User: How does a nanobody grip a surface where exposed aromatic rings, which favor greasy partners, lie among lysines, which favor polar ones? The target is a bacterial protein containing a cold-shock domain, a fold known for binding single-stranded nucleic acids.

The target sequence is: MAQGTVKWFNGAKGFGFITPEGGGADLFVHSSALGGDLQRLEDGQSVRFTVTQGAKGLQATEVSTC

The starting nanobody is: QVQLQESGGGLVQPGGSLRLSCTASESIPNVIERGWYRQISGKERELVARILPFIERIDYSDSVKGRFTITRDNTKNTVYLQMNSLKRGDTAVYYCNADYTVNGPLPEIWGQGTQVTVSS

The two are predicted to dock like this:
Amino acid sequence: MAQGTVKWFNGAKGFGFITPEGGGADLFVHSSALGGDLQRLEDGQSVRFTVTQGAKGLQATEVSTC
Amino acid sequence: QVQLQESGGGLVQPGGSLRLSCTASESIPNVIERGWYRQISGKERELVARILPFIERIDYSDSVKGRFTITRDNTKNTVYLQMNSLKRGDTAVYYCNADYTVNGPLPEIWGQGTQVTVSS
């Protein structure tokens, strides 16, 4: 599990980006990849996640608060 | 700056079909969203259909599911909205959009809008 900070999340559109702890490319996150009871993220929120390589870049999945 | 050009709107009878096109002025290889929204007179702009390439997802609003199809042709920098079985309630200004920046939700890129009128 990796950690990072929500760079921004648009709740109306259901997606945003996470800045990973320790550097590297920002990760796309969609609301469908949020853990159980999460329906949205807030800008600046600390999160844990799995890094997955997608067709257009890195994605965050299994996202939860920390 | 990327510009979007819409075409294909017009007047059509109930049950008819139209195909909208939205061409970007240049390639957008890292696009976050390409979509179609509409504004029905007196209402807020609402999602019709969108493509989210990062997760290979296509979303449709419930009101158009099964009747409208969004597709993308990257060789032409174009997205299409095939609208079948049109109803009078589909009358609206249709806007295409593109979102391709990771720096925030603003600014979004929008087309000028194209009128679709479903009337006998």

Advisor: It has to cover the rings without stranding charges. All structures and binding effects here come from evaluating computer-generated interfaces, not from measurement. Numbering runs sequentially along each chain rather than by an antibody scheme. Substitutions are always in the binder, and each variant is compared with the template, the best design so far.

User: In CDR2, Phe54 packs against the target's Phe17, Phe28 and Lys56, and its backbone hydrogen-bonds to Gln59. If I introduce F54L, does binding go down?

Advisor: No, predicted binding holds steady, and the template stays. Leucine keeps the target's Phe28 and Lys56 but loses Phe17 and Gln59, while the binder's Glu33 slips off the target's Phe15. A smaller hydrophobe apparently suffices.

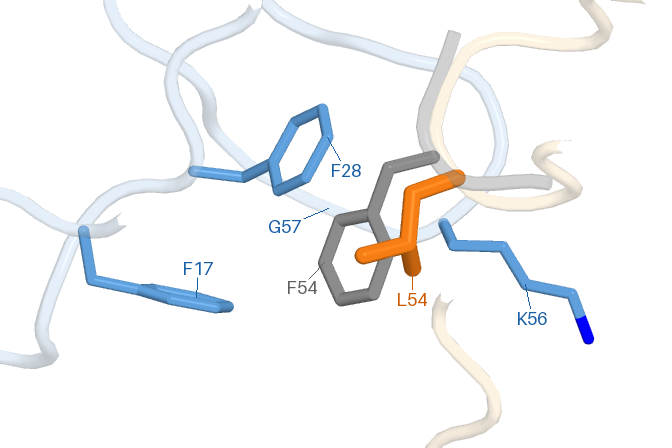
F54L beside the target's Phe17, Phe28 and Lys56, with the old side chain gray, the new one orange and target residues blue. In every panel, a dashed line is a polar contact in that particular model; the discussion ignores those that don't recur across predictions.

User: Asn97 in CDR3 only grazes the target's Lys13. How does N97G affect recognition?

Advisor: Predicted recognition suffers badly, and no reliable pose emerges. So faint a contact cannot explain that; glycine may loosen the base of CDR3.

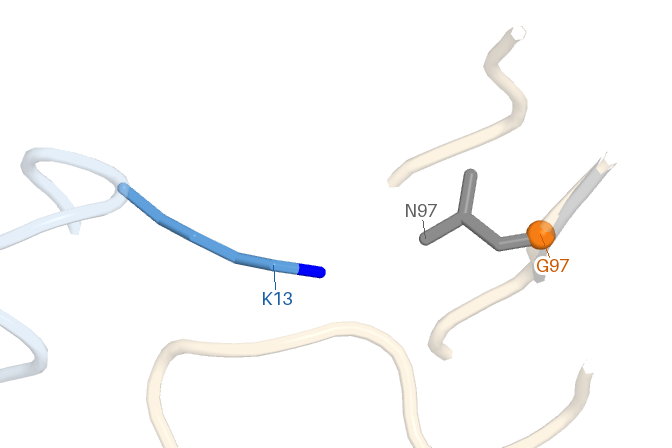
N97G near the target's Lys13, with the variant laid onto the earlier design's pose.

User: Leu52 rests on the target's Phe15, Thr101 brushes its Trp8, and Asn103 hydrogen-bonds to its Lys7. Describe the change in affinity from L52V, T101W and N103H.

Advisor: Predicted affinity falls sharply, leaving the binding mode uncertain. Tryptophan might crowd CDR3, or valine might fall short of the target's Phe15, but the effects cannot be separated.

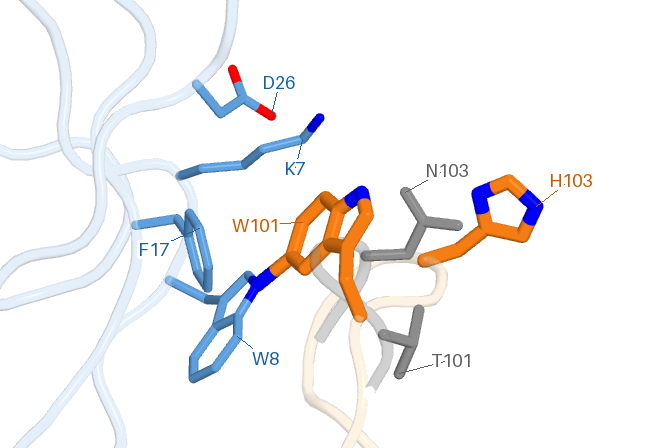
T101W and N103H near the target's Lys7, Trp8 and Phe17.

User: Ile32 in CDR1 sits against the target's Phe15 and Phe17. Evaluate I32F: better binder, worse, or equivalent?

Advisor: A worse binder, by prediction, with no dependable placement. A rigid ring may not fit where the compact, branched isoleucine does.

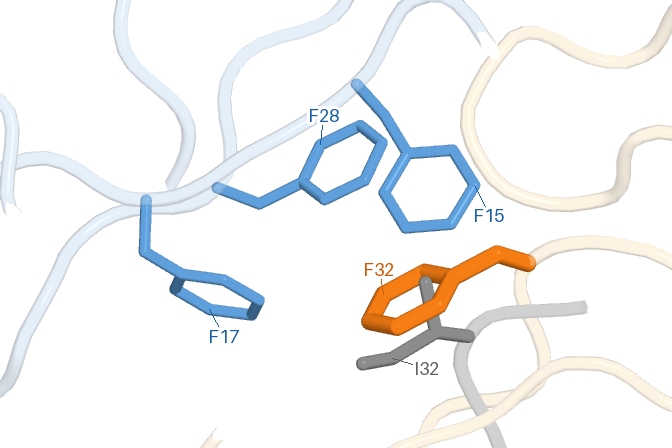
I32F among the target's Phe15, Phe17 and Phe28.

User: Glu33 forms a salt bridge with the target's Lys13 and touches its Phe15. Glu56 skims the target's Ala55, and Asn103 bonds to its Lys7. With E33F, E56A and N103G, does binding drop?

Advisor: Yes, predicted binding drops, and the pose is unresolved. Added bulk at 33 or a floppier CDR3 could be responsible, but neither is isolated.

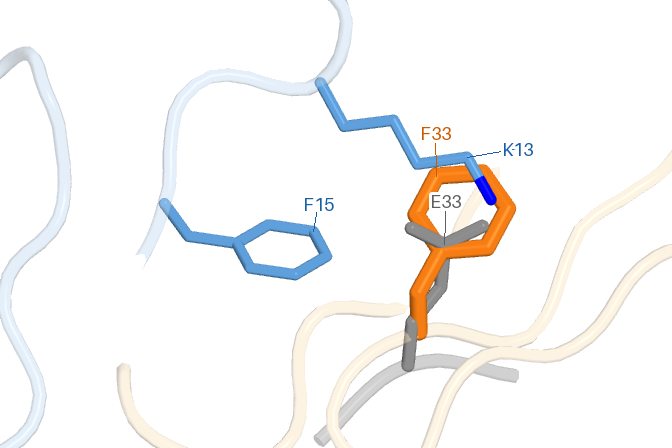
E33F beside the target's Lys13 and Phe15.

User: In CDR2, Arg50 hydrogen-bonds to the backbone of the target's Lys13, Phe54 covers its Phe17, Phe28 and Lys56, and Ile55 meets its Phe28 and His30. What do R50L, F54Y and I55F do to recognition?

Advisor: Modelled recognition suffers greatly, without a trustworthy pose. Leucine cannot make arginine's hydrogen bond, and neighbouring rings may crowd the loop; either could contribute.

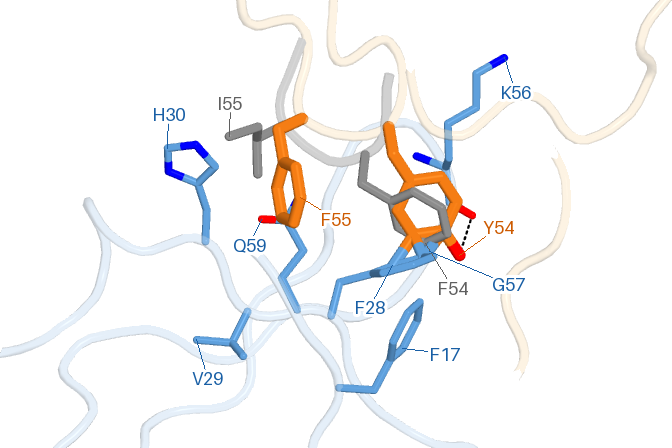
F54Y and I55F near the target's Phe17, Phe28, His30 and Lys56.

User: Val102 packs on the target's Phe17 and makes a backbone hydrogen bond to its Trp8. How does affinity change if V102F joins E33D and F54Y, at the positions facing the target's Lys13 and Phe28?

Advisor: Predicted affinity holds steady, so the template stands. Asp33 and Tyr54 preserve their predecessors' contacts. Phe102 has no stable partner, while Asn97 gains a hydrogen bond to the target's Lys13. Tyrosine at 54 is thus unlikely to explain the previous loss by itself.

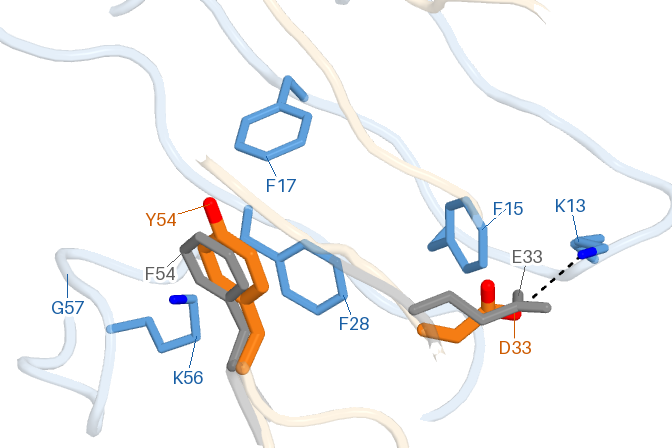
F54Y and E33D with the target's Lys13, Phe15, Phe17 and Phe28.

User: Glu33 pairs with the target's Lys13, Pro105 lies on its Trp8, and Leu106 has no lasting contact. Evaluate E33A, P105R and L106G.

Advisor: A better predicted binder, and the new template. Ala33 gives up the salt bridge but still touches the target's Phe15. Arg105 brushes the target's Lys7 and Trp8, and Gly106 brushes Trp8. Asn97 now hydrogen-bonds to the target's Lys13, and the Gly104 backbone to its Trp8. CDR3 may be settling more favorably, though no single substitution can take the credit.

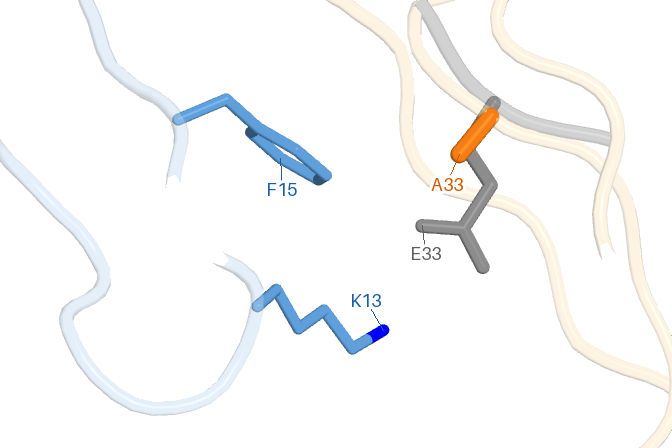
E33A beside the target's Lys13 and Phe15.

User: Asn97 and Gly104 hold those new bonds, and Glu56 still skims the target's Ala55. If I introduce E56N, N97P and G104D, does binding go down?

Advisor: Yes, predicted binding drops steeply. Asn56 still skims the target's Ala55, but Pro97 loses Lys13 and Asp104 barely reaches Trp8. The backbone bond from Phe54 moves from the target's Gln59 to Ala55. Val102 and Asn103 regain their starting partners, Phe17 and Lys7 on the target, which apparently cannot offset the lost CDR3 bonds.

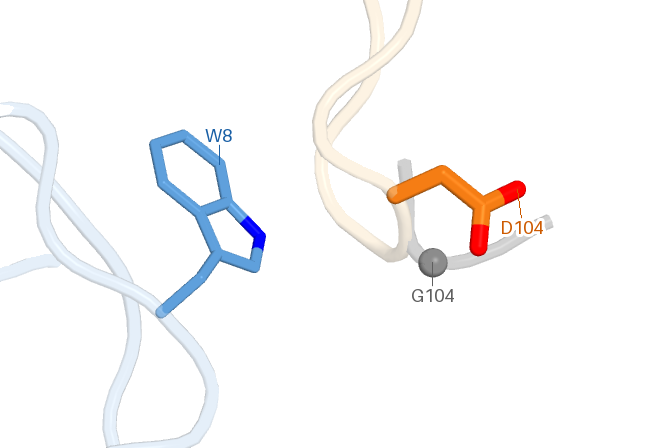
G104D near the target's Trp8, with the old binder laid onto the new pose.

User: Phe54 still contacts the target's Phe17, Phe28, Lys56 and Gln59. Help me understand the effect of F54I on recognition.

Advisor: Predicted recognition looks essentially the same, and the template is unchanged. Isoleucine packs on the target's Phe28 and Lys56, and its backbone bonds to Ala55 instead of Gln59. As with leucine, hydrophobic cover seems to matter more than aromaticity.

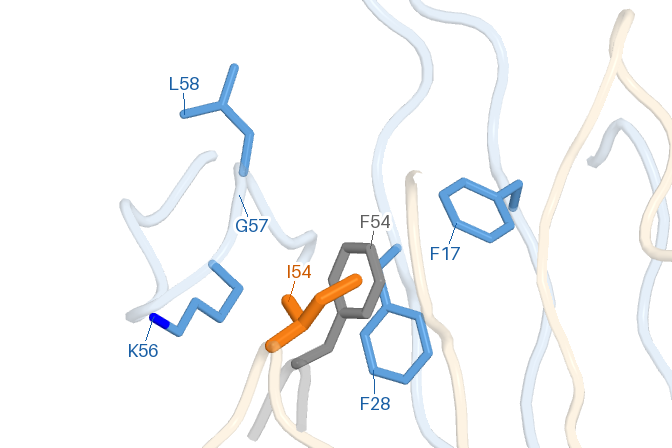
F54I beside the target's Phe17, Phe28 and Lys56.

User: Gly104 bonds through its backbone to the target's Trp8. Describe the change in affinity from G104S.

Advisor: Predicted affinity falls. Serine loses that bond and only grazes the ring. In this version of the loop, a side chain may disturb the backbone's approach.

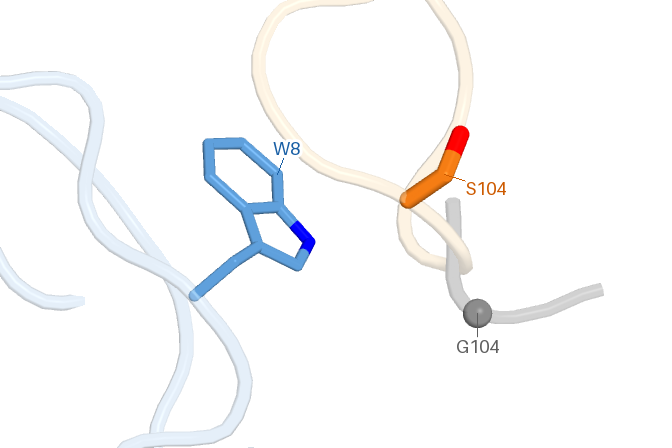
G104S near the target's Trp8, with the old binder laid onto the new pose.

User: Pro107 in CDR3 has no persistent contact with the target. Is P107V better, worse, or equivalent?

Advisor: Better, as predicted, and it becomes the template. Valine makes no persistent contact either, so contacts do not explain the gain. Removing proline's ring constraint might let the loop adjust.

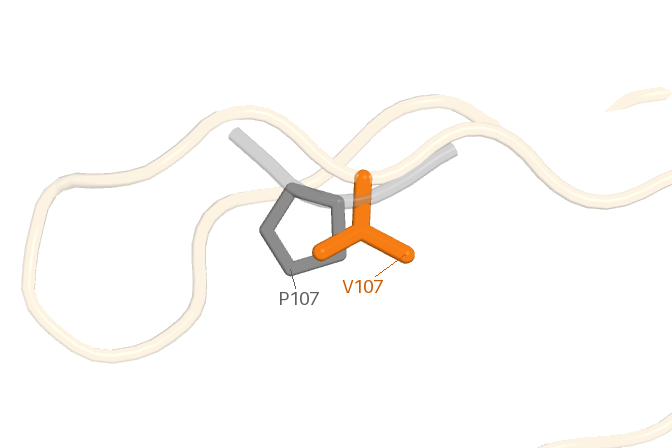
P107V, with no target residue close enough to be drawn.

User: With Val107 in place, Gly104 still bonds to the target's Trp8. Does G104S lower binding here?

Advisor: No, predicted binding holds steady, so the template keeps glycine. This time serine retains the Trp8 bond, packs against the target's Lys7, Phe17 and Asp26, and hydrogen-bonds to Asp26. The Asn103 backbone also bonds to the target's Lys7, and Ile32 replaces Ile55 against its Phe28. Val107 seems to let the loop accommodate serine, though the extra contacts bring no net gain.

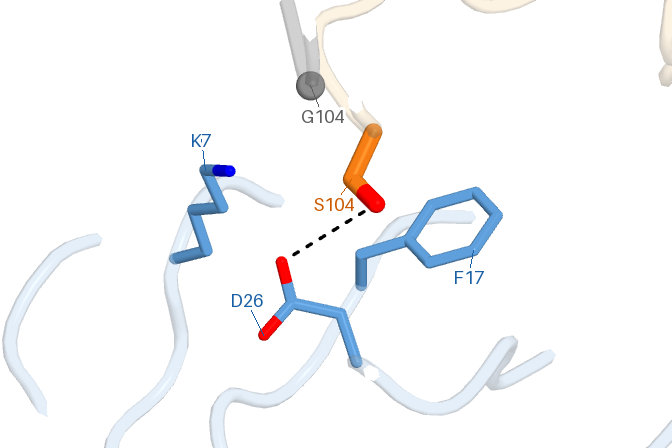
G104S among the target's Lys7, Phe17 and Asp26.

User: From that same Gly104, bonded to the target's Trp8, how does G104D affect recognition?

Advisor: Predicted recognition suffers. Aspartate forms a salt bridge with the target's Lys7, but loses the Trp8 bond and sits near the target's Asp26. The lost bond and the like-charge repulsion probably outweigh the new ion pair.

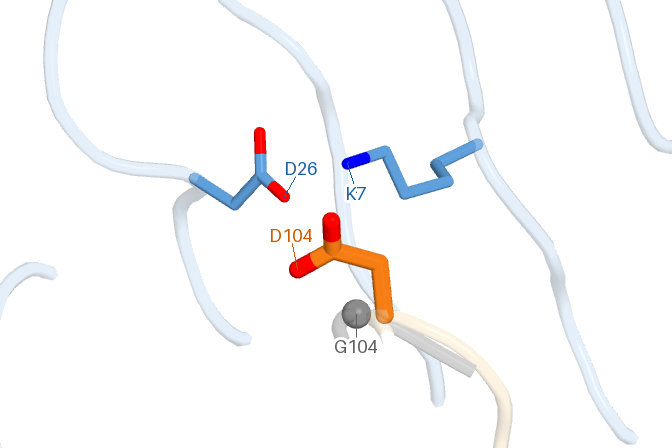
G104D with the target's Lys7 and Asp26.

User: Pro29 in CDR1 and Tyr100 in CDR3 make no regular target contact, while Gly104 holds the target's Trp8. Describe the change in affinity from P29S, Y100W and G104S.

Advisor: Predicted affinity rises, and all three enter the template. Ser104 again engages the target's Lys7, Trp8, Phe17 and Asp26, and the Asn103 backbone bonds to Lys7. Ile32 shifts from the target's Phe17 to Phe28, Phe54 also leaves Phe17, and Pro53 leaves the target's Lys56. Ser29 and Trp100 have no regular partners. Since serine at 104 was neutral alone, one or both probably help indirectly, perhaps through loop shape.

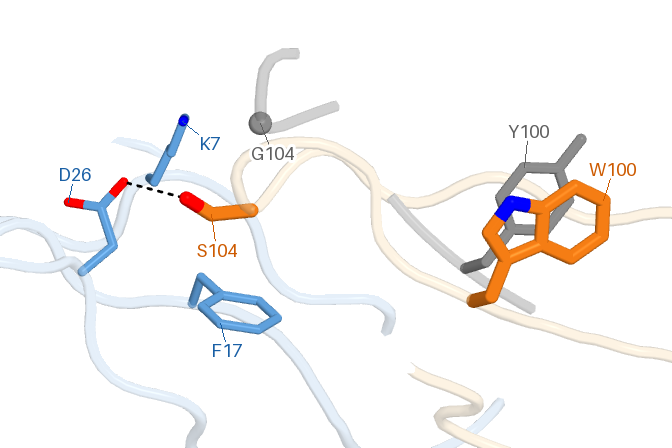
G104S and Y100W, shown with the target's Lys7, Phe17 and Asp26.

User: Leu52 rests on the target's Phe15, Phe54 engages its Phe28, Lys56 and Gln59, and Ser104 has that network around its Asp26. Evaluate L52I, F54P and S104G.

Advisor: A worse predicted binder. Ile52 leaves the target's Phe15 and merely brushes Phe28 and His30. Pro54 keeps only Phe28, Gly104 keeps only the Trp8 bond, and Asn103 loses Lys7. Ile55 and Arg57 pick up the target's Phe28 and His30 respectively, but that seems too little to repay losses in both loops.

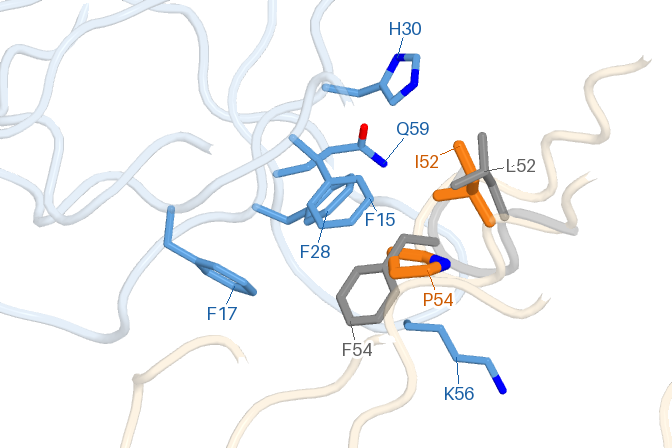
F54P and L52I near the target's Phe15, Phe28, His30 and Lys56.

User: Ile55 packs on the target's His30, Thr101 on its Phe17, and the Asn103 backbone bonds to its Lys7. With I55H, T101Y and N103Y, does binding go down?

Advisor: Yes, predicted binding drops heavily, and no convincing complex forms. Each substitution puts a ring in place of a smaller side chain, so crowding is plausible, though its location is unknown.

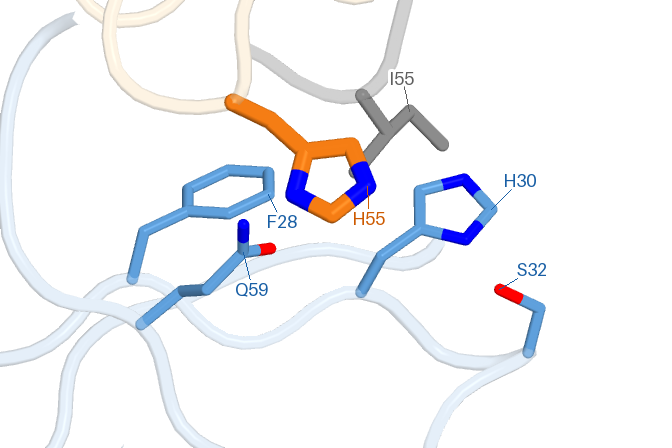
I55H near the target's Phe28, His30 and Gln59.

User: Thr101 lies against the target's Phe17. What does T101V alone do to recognition?

Advisor: Modelled recognition suffers. Valine still packs on that ring, which gains Phe54 as a partner and loses Ser104. Since the two side chains are similar in shape, threonine's hydroxyl may help organise the loop, although it shows no hydrogen bond to the target.

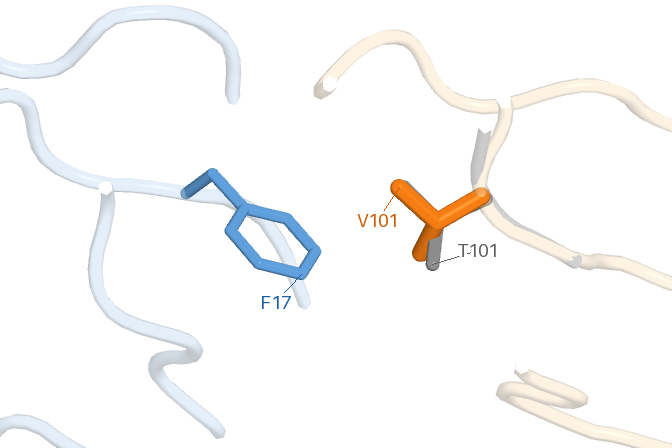
T101V beside the target's Phe17.

User: Leu52 covers the target's Phe15, Ser104 bonds to its Trp8 and Asp26, and Gly106 grazes Trp8. How does affinity change with L52V, S104P and G106A?

Advisor: Predicted affinity falls sharply. Val52 moves to the target's Phe28, and Ala33 also leaves Phe15. Pro104 retains only the Trp8 bond, and Asn103 loses Lys7. Ala106 packs on the target's Trp8, Ile55 on Phe28 and Arg57 on His30. Uncovering Phe15 and dismantling the serine network probably cost more than those contacts return.

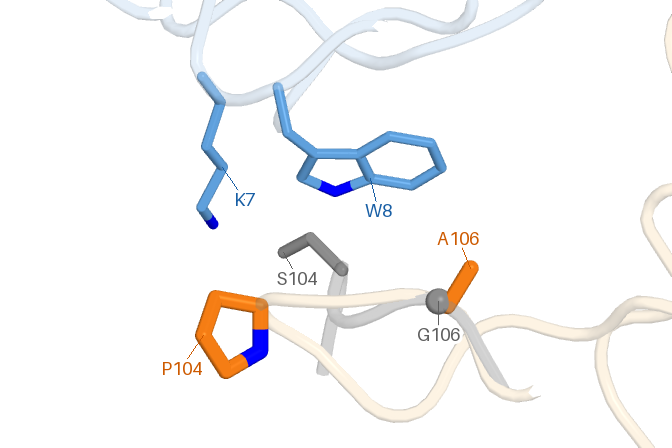
S104P and G106A near the target's Lys7 and Trp8, with the old binder laid onto the new pose.

User: Which design is best overall?

Advisor: The template carrying P29S, E33A, Y100W, G104S, P105R, L106G and P107V. It is predicted to bind far better than the starting nanobody, with a confidently modelled interface.

Its sequence is: QVQLQESGGGLVQPGGSLRLSCTASESISNVIARGWYRQISGKERELVARILPFIERIDYSDSVKGRFTITRDNTKNTVYLQMNSLKRGDTAVYYCNADWTVNSRGVEIWGQGTQVTVSS

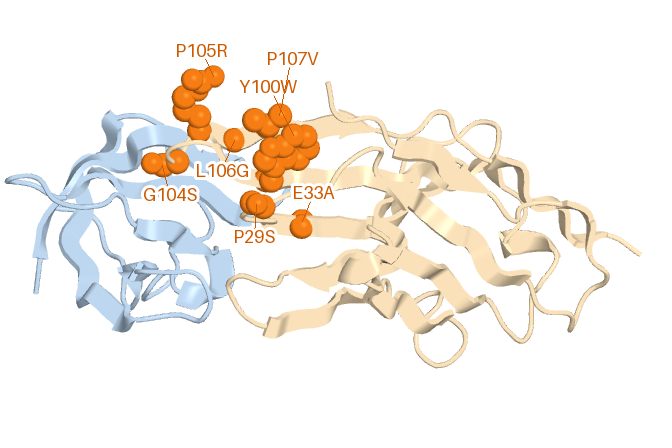
The whole final complex, with the target pale blue, the binder pale orange and side chains that differ from the start as orange spheres.

User: What does this target want from a binder?

Advisor: The predictions favor modestly sized side chains over its aromatic patch. The binder's Ile32, Ala33 and Leu52 cover the target's Phe15, with Ile32 also reaching Trp8 and Phe28. Thr101 lies on the target's Phe17, and Ile55 on its His30. Position 54, against the target's Phe28 and Lys56, accepts phenylalanine, leucine or isoleucine, and tyrosine in one combination.

At the edges they favor polar partners. The target's Lys13 receives salt bridges from Asp99 and Glu108, neither tested by substitution, a hydrogen bond from Asn97, and another to its backbone from Arg50. The backbones of Asn103 and Ser104 hold the target's Lys7 and Trp8. Small, neutral serine suits 104 beside the target's Asp26, provided the surrounding loop accommodates it, and valine is preferred to proline at 107 despite making no steady contact.

The predictions argue against phenylalanine at 32, glycine at 97, valine at 101 and aspartate at 104. On weaker evidence, from combined substitutions only, they also discourage replacing Leu52, putting proline at 54, 97 or 104, and adding rings at 33, 55, 101 or 103.